Side-chain choices for a nanobody against a DUF4258 protein

The target is a DUF4258 domain-containing protein from Streptomycetaceae, possibly a single domain of it. Its site spans a face of beta strands, the neighbouring loops and the edge of a helix.

Target sequence: MSEVPLEEAEPARKAFGDLTEGERDAVREALAVIARDPTAGREIPGWRPPSVEYTYTTPLARDSAEAITVVYTHTPGMGVTVVYYFRDPQVVD

Starting nanobody sequence: QLQLVESGGGLVQAGGSMRLSCAASRNTIHAWRGWHRQAPGKQRELVAKILFGITSYADSVKGRFTISRDNTKNTVYLQMNSLKVEDTAVYYCFALDLSTLREYWGQGTQVTVSS

Co-folded model of the target and the binder:
Amino acid sequence: MSEVPLEEAEPARKAFGDLTEGERDAVREALAVIARDPTAGREIPGWRPPSVEYTYTTPLARDSAEAITVVYTHTPGMGVTVVYYFRDPQVVD
Amino acid sequence: QLQLVESGGGLVQAGGSMRLSCAASRNTIHAWRGWHRQAPGKQRELVAKILFGITSYADSVKGRFTISRDNTKNTVYLQMNSLKVEDTAVYYCFALDLSTLREYWGQGTQVTVSS
């Protein structure tokens, strides 16, 4: 069993277009990992089954030193929907 | 520390409207924001949440409540229309930071809908 179906919601497609090429490459690698194993991300506390929400954070992109966090849902038996991408700054508090 | 401060709330007659606000002490653009509510004797339930224009509502409030976000003020709003006695509850705003996966909660604000 190799890869599950993966789709992007409109906010994710728009955010992807705003990324640098290095950031896009990092995201493409992350999406390949997620498609092979939808549980690879960190689980977000769920509000409504049967879907499980996750984040997956890339390594730093080669051209911006930004990590990109992929927000996605996995519905077992259906596939993965990527909801959003964002540049993930270090938490400062 | 992220702190959330709710405002609005109070007493309103059935059929009326009310707007709740939830201001965050710092930028929360990468967080789910929204509200839960807890009526006396019931478990806390999600009312509405928003992330970058993506919204989700409890079935019991669809069509009556609208969540919106003003990122310049780090504030989310819950517009509640056509209020029913069943909407009486303490409303708690929340933020779920998608970078850290930490949850943050406001102090709660009472909404009372009288018939």

The structures and binding outcomes here come from computational prediction rather than measurement. Residues are numbered sequentially along each chain, not by an antibody scheme. Each round is compared with the baseline, the best design so far.

Is the L98S variant, changed in the binder's CDR3 loop, a stronger binder?

Result: No, it is predicted to be weaker. Binder L98 rests against target I44, T55 and F86, and with serine the nanobody cannot be placed reliably. Serine is probably too short and polar to cover this largely hydrophobic patch.

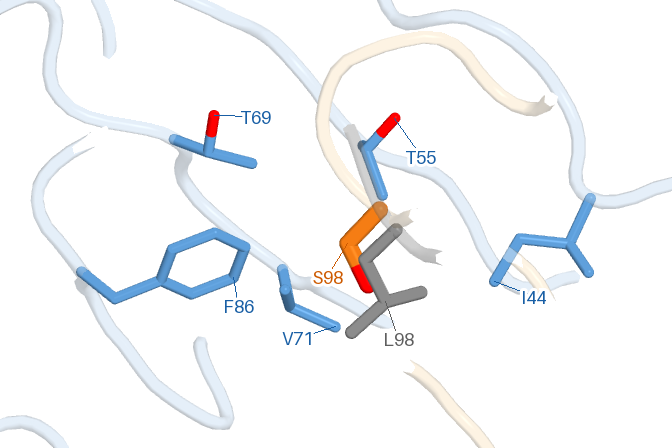
L98S near target I44, T55 and F86, with the old side chain gray, the new one orange and target residues blue. These views use one predicted model apiece and draw its polar contacts as dashes; the discussion ignores those that don't recur across predictions.

Is the variant with I54V and S99D worse at binding the target than the baseline?

Result: Yes, it is modelled as worse. I54 in CDR2 contacts target P11 and V83, while S99 in CDR3 hydrogen-bonds to target D88. The variant has no dependable pose. Valine has less reach and aspartate could repel D88, so either mutation may be responsible.

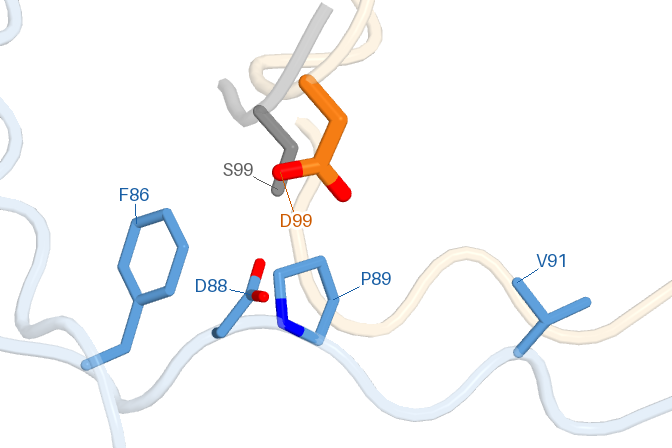
S99D beside target F86, D88 and P89.

Is the variant with H30M and S99Y worse at binding than the baseline?

Result: Yes, worse in the prediction. H30 in CDR1 lies against target F86, and binder S99 bonds to target D88. No convincing complex emerges once both are replaced. Tyrosine may hold its hydroxyl too far out, though its effect cannot be separated from methionine's.

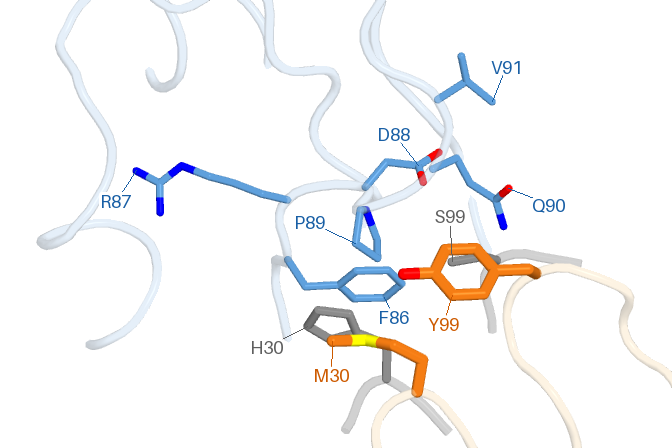
H30M and S99Y with target F86, R87 and D88.

Does S99W affect how the nanobody binds the target?

Result: It seems to: predicted binding weakens. The serine that bonds to target D88 gives way to a bulky indole, and the binder's placement becomes uncertain. This single mutation suggests that a large ring is a poor substitute for a small hydrogen-bond donor here.

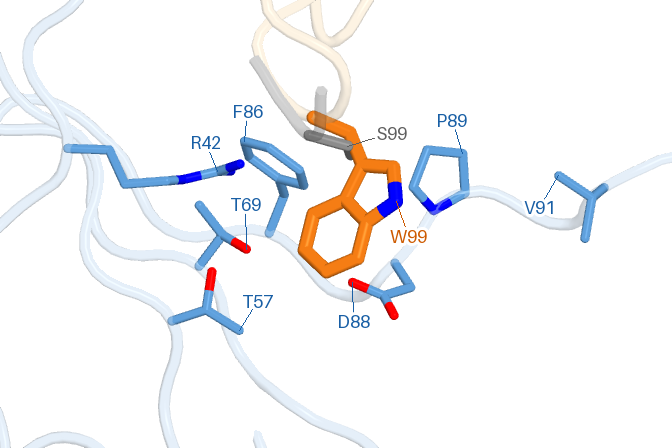
S99W among target R42, F86, D88 and P89.

Is the variant with W32I and F52R a stronger binder?

Result: Yes, it is predicted to be stronger, and both mutations enter the baseline. In CDR1, W32 only grazes target E53, while I32 lightly touches both E53 and target I44. In CDR2, R52 keeps phenylalanine's contact with target Y84 and also reaches target P11.

Elsewhere, binder H30 now meets target Y84, and binder S99 and T100 meet target Q90. Removing bulky rings may let the loops settle closer, but neither mutation can take the credit alone.

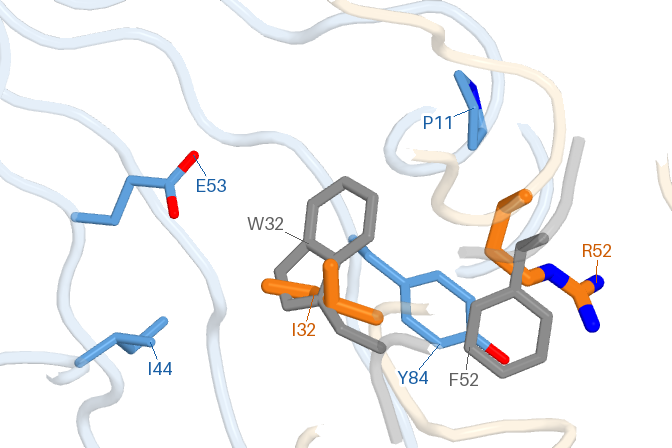
W32I and F52R with target P11, I44, E53 and Y84.

Is the variant with L51S and S99R worse at binding the target than the baseline?

Result: Yes, it is computed to be far worse. L51 in CDR2 just brushes target V71 and V83, while binder S99 engages target D88 and Q90. The variant gives no trustworthy pose, so lost hydrophobic cover and a lost hydrogen bond are both possible causes.

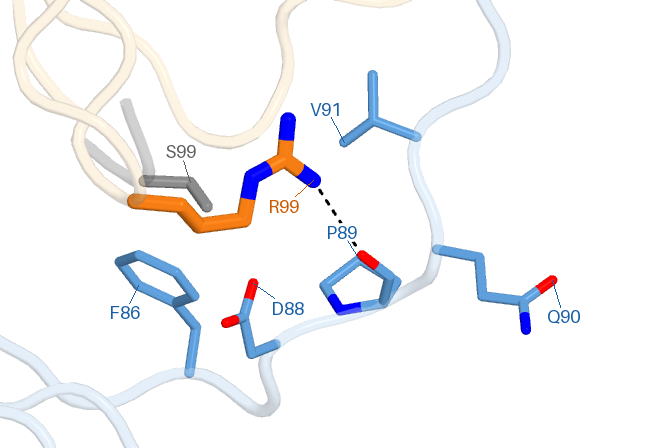
S99R beside target D88, P89 and Q90.

Is the S99L variant worse at binding than the baseline?

Result: Yes, it is expected to be worse. Leucine lies against target F86 and P89, giving up serine's bond to target D88 and its contact with target Q90. Binder T100 also leaves Q90. The new nonpolar contacts apparently do not repay these losses.

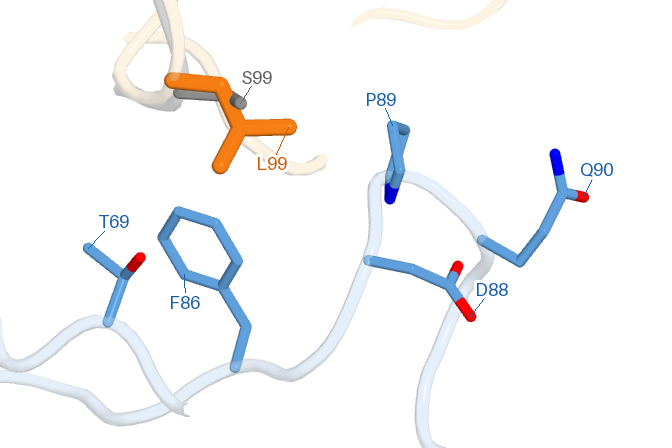
S99L with target F86, D88, P89 and Q90.

Does L96I affect how the nanobody binds the target?

Result: It seems to: predicted binding improves, and L96I is carried forward. Both side chains at this CDR3 position sit against target I44 and P45. With isoleucine, binder L101 also reaches I44, while framework residue L46 loses target W47. Branching nearer the backbone may seat CDR3 more snugly while keeping the position hydrophobic.

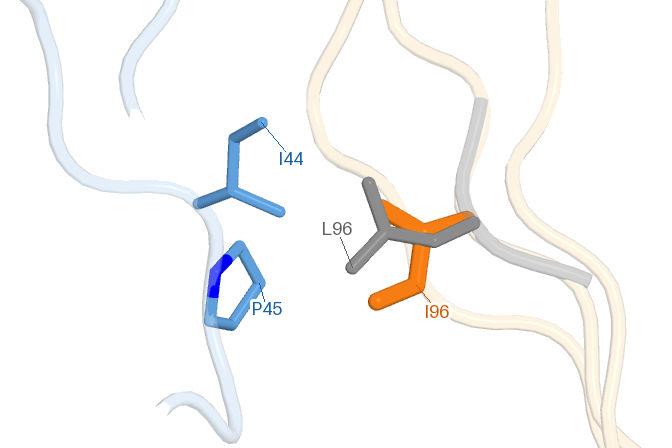
L96I against target I44 and P45.

Is the variant with I32E and L98E a stronger binder?

Result: No, it is predicted to be far weaker. In the baseline, binder I32 rests on target I44, and binder L98 covers target I44, T55, V71 and F86. The variant cannot be positioned with confidence. Burying carboxylates on this surface is probably costly, and nearby target E53 may add repulsion.

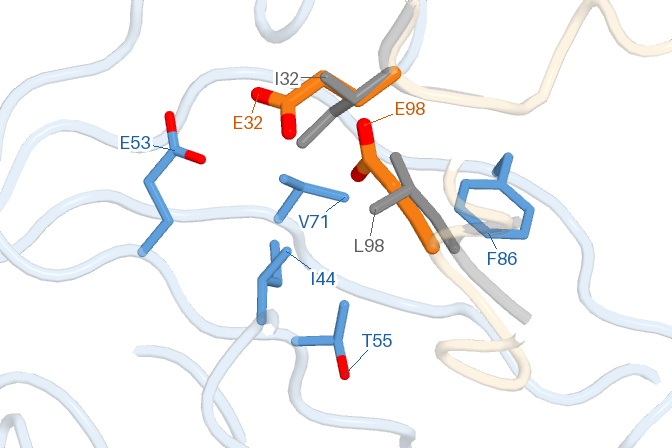
I32E and L98E laid onto the baseline's pose, with target I44, E53, V71 and F86.

Is the S99G variant worse at binding the target than the baseline?

Result: Yes, it is modelled as worse. Glycine only skims target R42, F86 and D88, without serine's hydrogen bond or its contact with target Q90. Binder R52 also loses target P11, and binder L98 loses target V71. Small size alone seems insufficient, which points to a role for the hydroxyl.

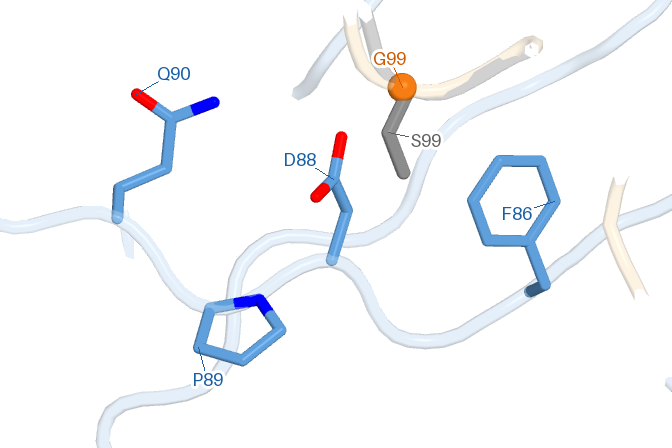
S99G near target F86, D88 and Q90.

Is the variant with L51S and S99M worse at binding than the baseline?

Result: Yes, far worse in the prediction. Binder L51 lightly touches target V71 and V83, whereas S51 makes no lasting contact. Binder M99 lies along target F86, D88 and P89, without the hydrogen bond to D88.

Binder H30 also loses its packing and hydrogen bond with target Y84, and binder R52 leaves target P11. The pair thus appears to disturb all three CDRs, with each mutation's share unknown.

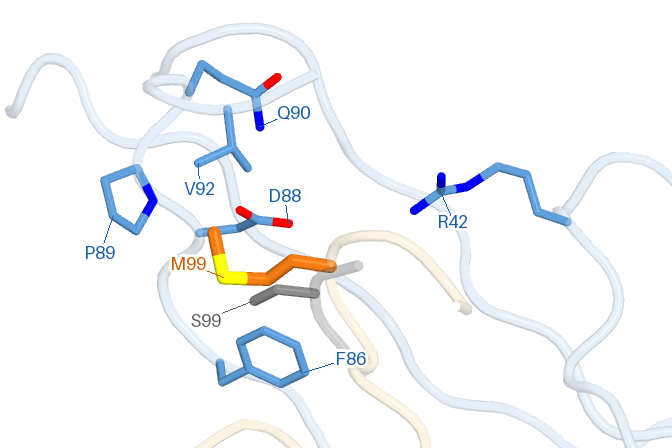
S99M alongside target F86, D88 and P89.

Do K49E and L98Y together affect how the nanobody binds the target?

Result: They seem to: predicted binding weakens sharply. K49 in CDR2 forms a salt bridge with target E53, and binder L98 occupies the patch around target I44 and F86. No reliable complex is found for the variant. Glutamate would face a like charge and tyrosine may crowd the patch, but the two are not tested separately.

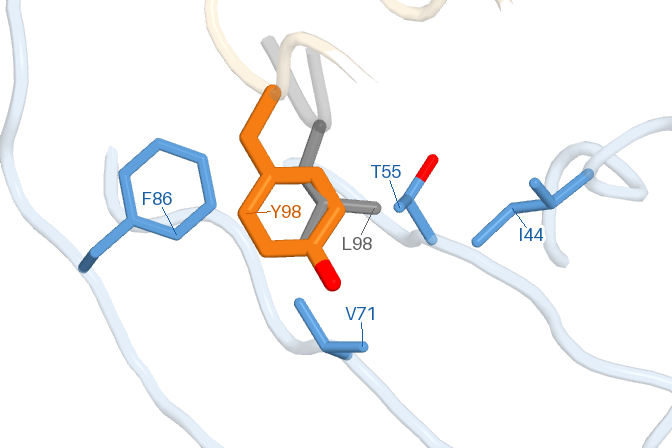
L98Y among target I44, T55, V71 and F86.

Is the S99L variant a stronger binder now that the baseline carries L96I?

Result: No, it is again predicted to be weaker. Leucine touches target F86 and D88, but its side chain cannot hydrogen-bond. Its contact with target Q90 is gone, as is that of binder R52 with target P11. The preference for serine holds in both backgrounds.

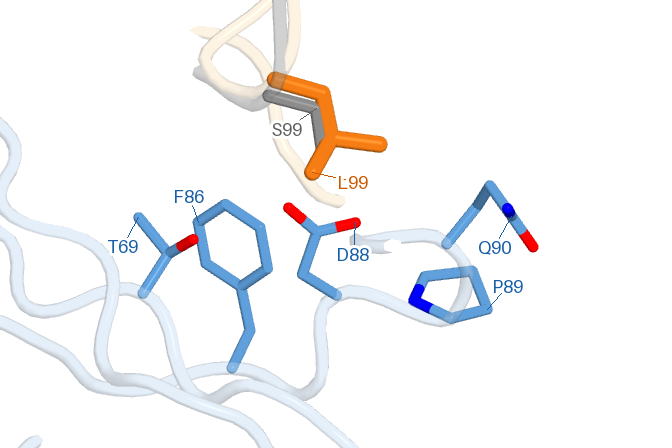
S99L near target F86, D88 and Q90.

Is the R52E variant worse at binding the target than the baseline?

Result: No, it is computed to be better and becomes the baseline. Glutamate stays against target Y84 but gives up arginine's contact with target P11. Binder H30 loses its hydrogen bond to Y84, and binder L98 loses target V71. These contacts do not explain why reversing the charge helps.

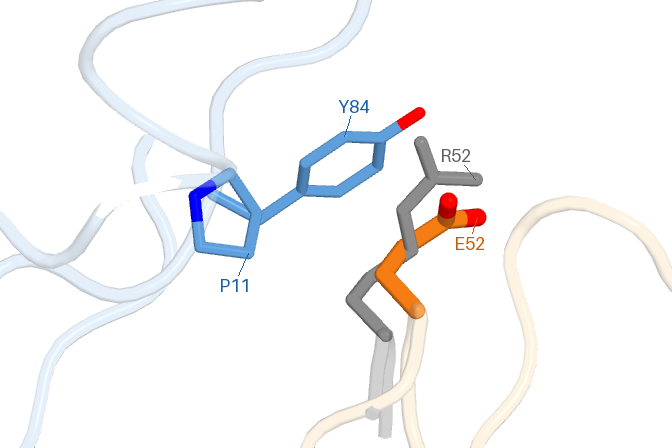
R52E with target P11 and Y84.

Is the L98V variant worse at binding than the baseline?

Result: Yes, it is predicted to be far worse. Leucine spans target I44 and F86, while valine reaches only F86. Binder L51 gains target V71, and binder S99 trades target Q90 for F86. Since valine is also hydrophobic, leucine's length and shape probably matter.

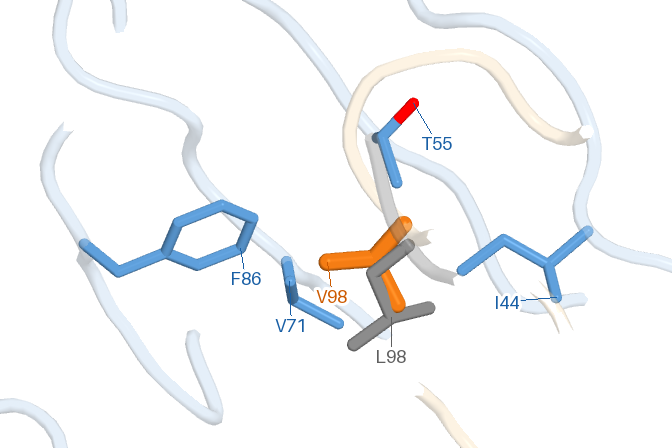
L98V with target I44, V71 and F86.

Does S99R on its own affect how the nanobody binds the target?

Result: It seems to: modelled binding weakens. Binder S99 now makes a backbone hydrogen bond with target R42, besides bonding to target D88 and touching target Q90. Arginine merely lies against target F86, D88 and P89, forming no salt bridge despite its charge.

The drop is smaller than when S99R is paired with L51S. That hints that L51S carries a cost of its own, although the baselines differ.

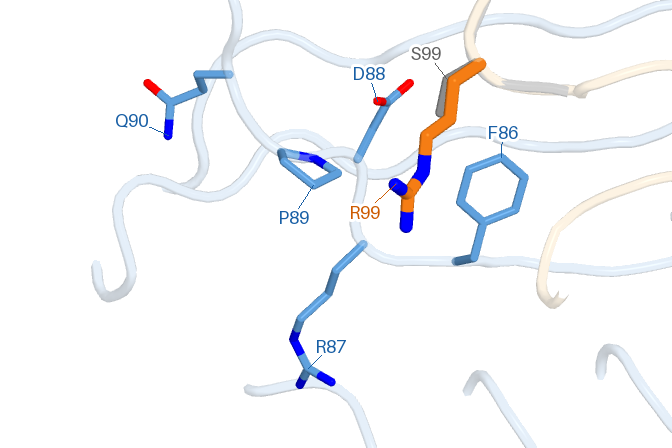
S99R near target F86, D88 and P89.

Is the I96D variant a stronger binder?

Result: No, it is expected to be far weaker. Isoleucine sits firmly against target I44 and P45, which aspartate scarcely reaches. Binder L101 loses I44 and binder E103 loses P45, although binder L46 regains target W47. A short, charged side chain on this nonpolar stretch seems to loosen its CDR3 neighbours as well.

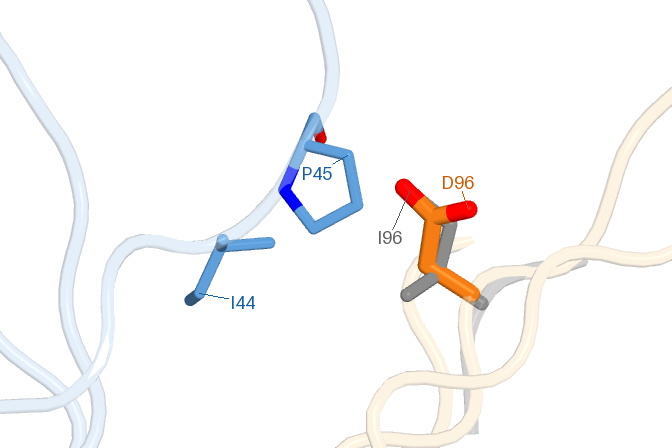
I96D beside target I44 and P45.

The best design of the series carries W32I, F52E (by way of arginine) and L96I. It is predicted to bind far better than the start, with moderate confidence in the modelled interface.

Final sequence: QLQLVESGGGLVQAGGSMRLSCAASRNTIHAIRGWHRQAPGKQRELVAKILEGITSYADSVKGRFTISRDNTKNTVYLQMNSLKVEDTAVYYCFAIDLSTLREYWGQGTQVTVSS

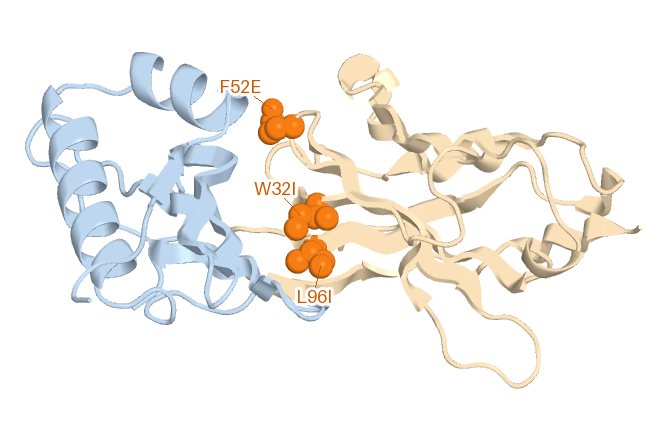
The whole final complex, with the target pale blue, the binder pale orange and the side chains from W32I, F52E and L96I as orange spheres.

What does this target want from a binder?

The predictions favor an interface carried by CDR3, with aliphatic side chains over target I44, P45 and F86. Isoleucine is preferred at binder position 96, and leucine at 98, where it bridges I44 and F86. At binder position 99 they favor serine, probably because its small hydroxyl-bearing side chain suits target D88.

Around this core, the favored design places I32 on target I44 and E52 on target Y84, though the benefit of I32 is never isolated. It keeps binder H30 against target F86, binder K49 paired with target E53, and hydrophobic residues at binder positions 51 and 54. The evidence for those retained residues comes only from paired mutations.

The predictions argue against aspartate at binder position 96, shorter side chains at 98, and either added bulk or glycine at 99. More tentatively, they disfavor other charges on the hydrophobic patch and acidic side chains facing target E53 or D88.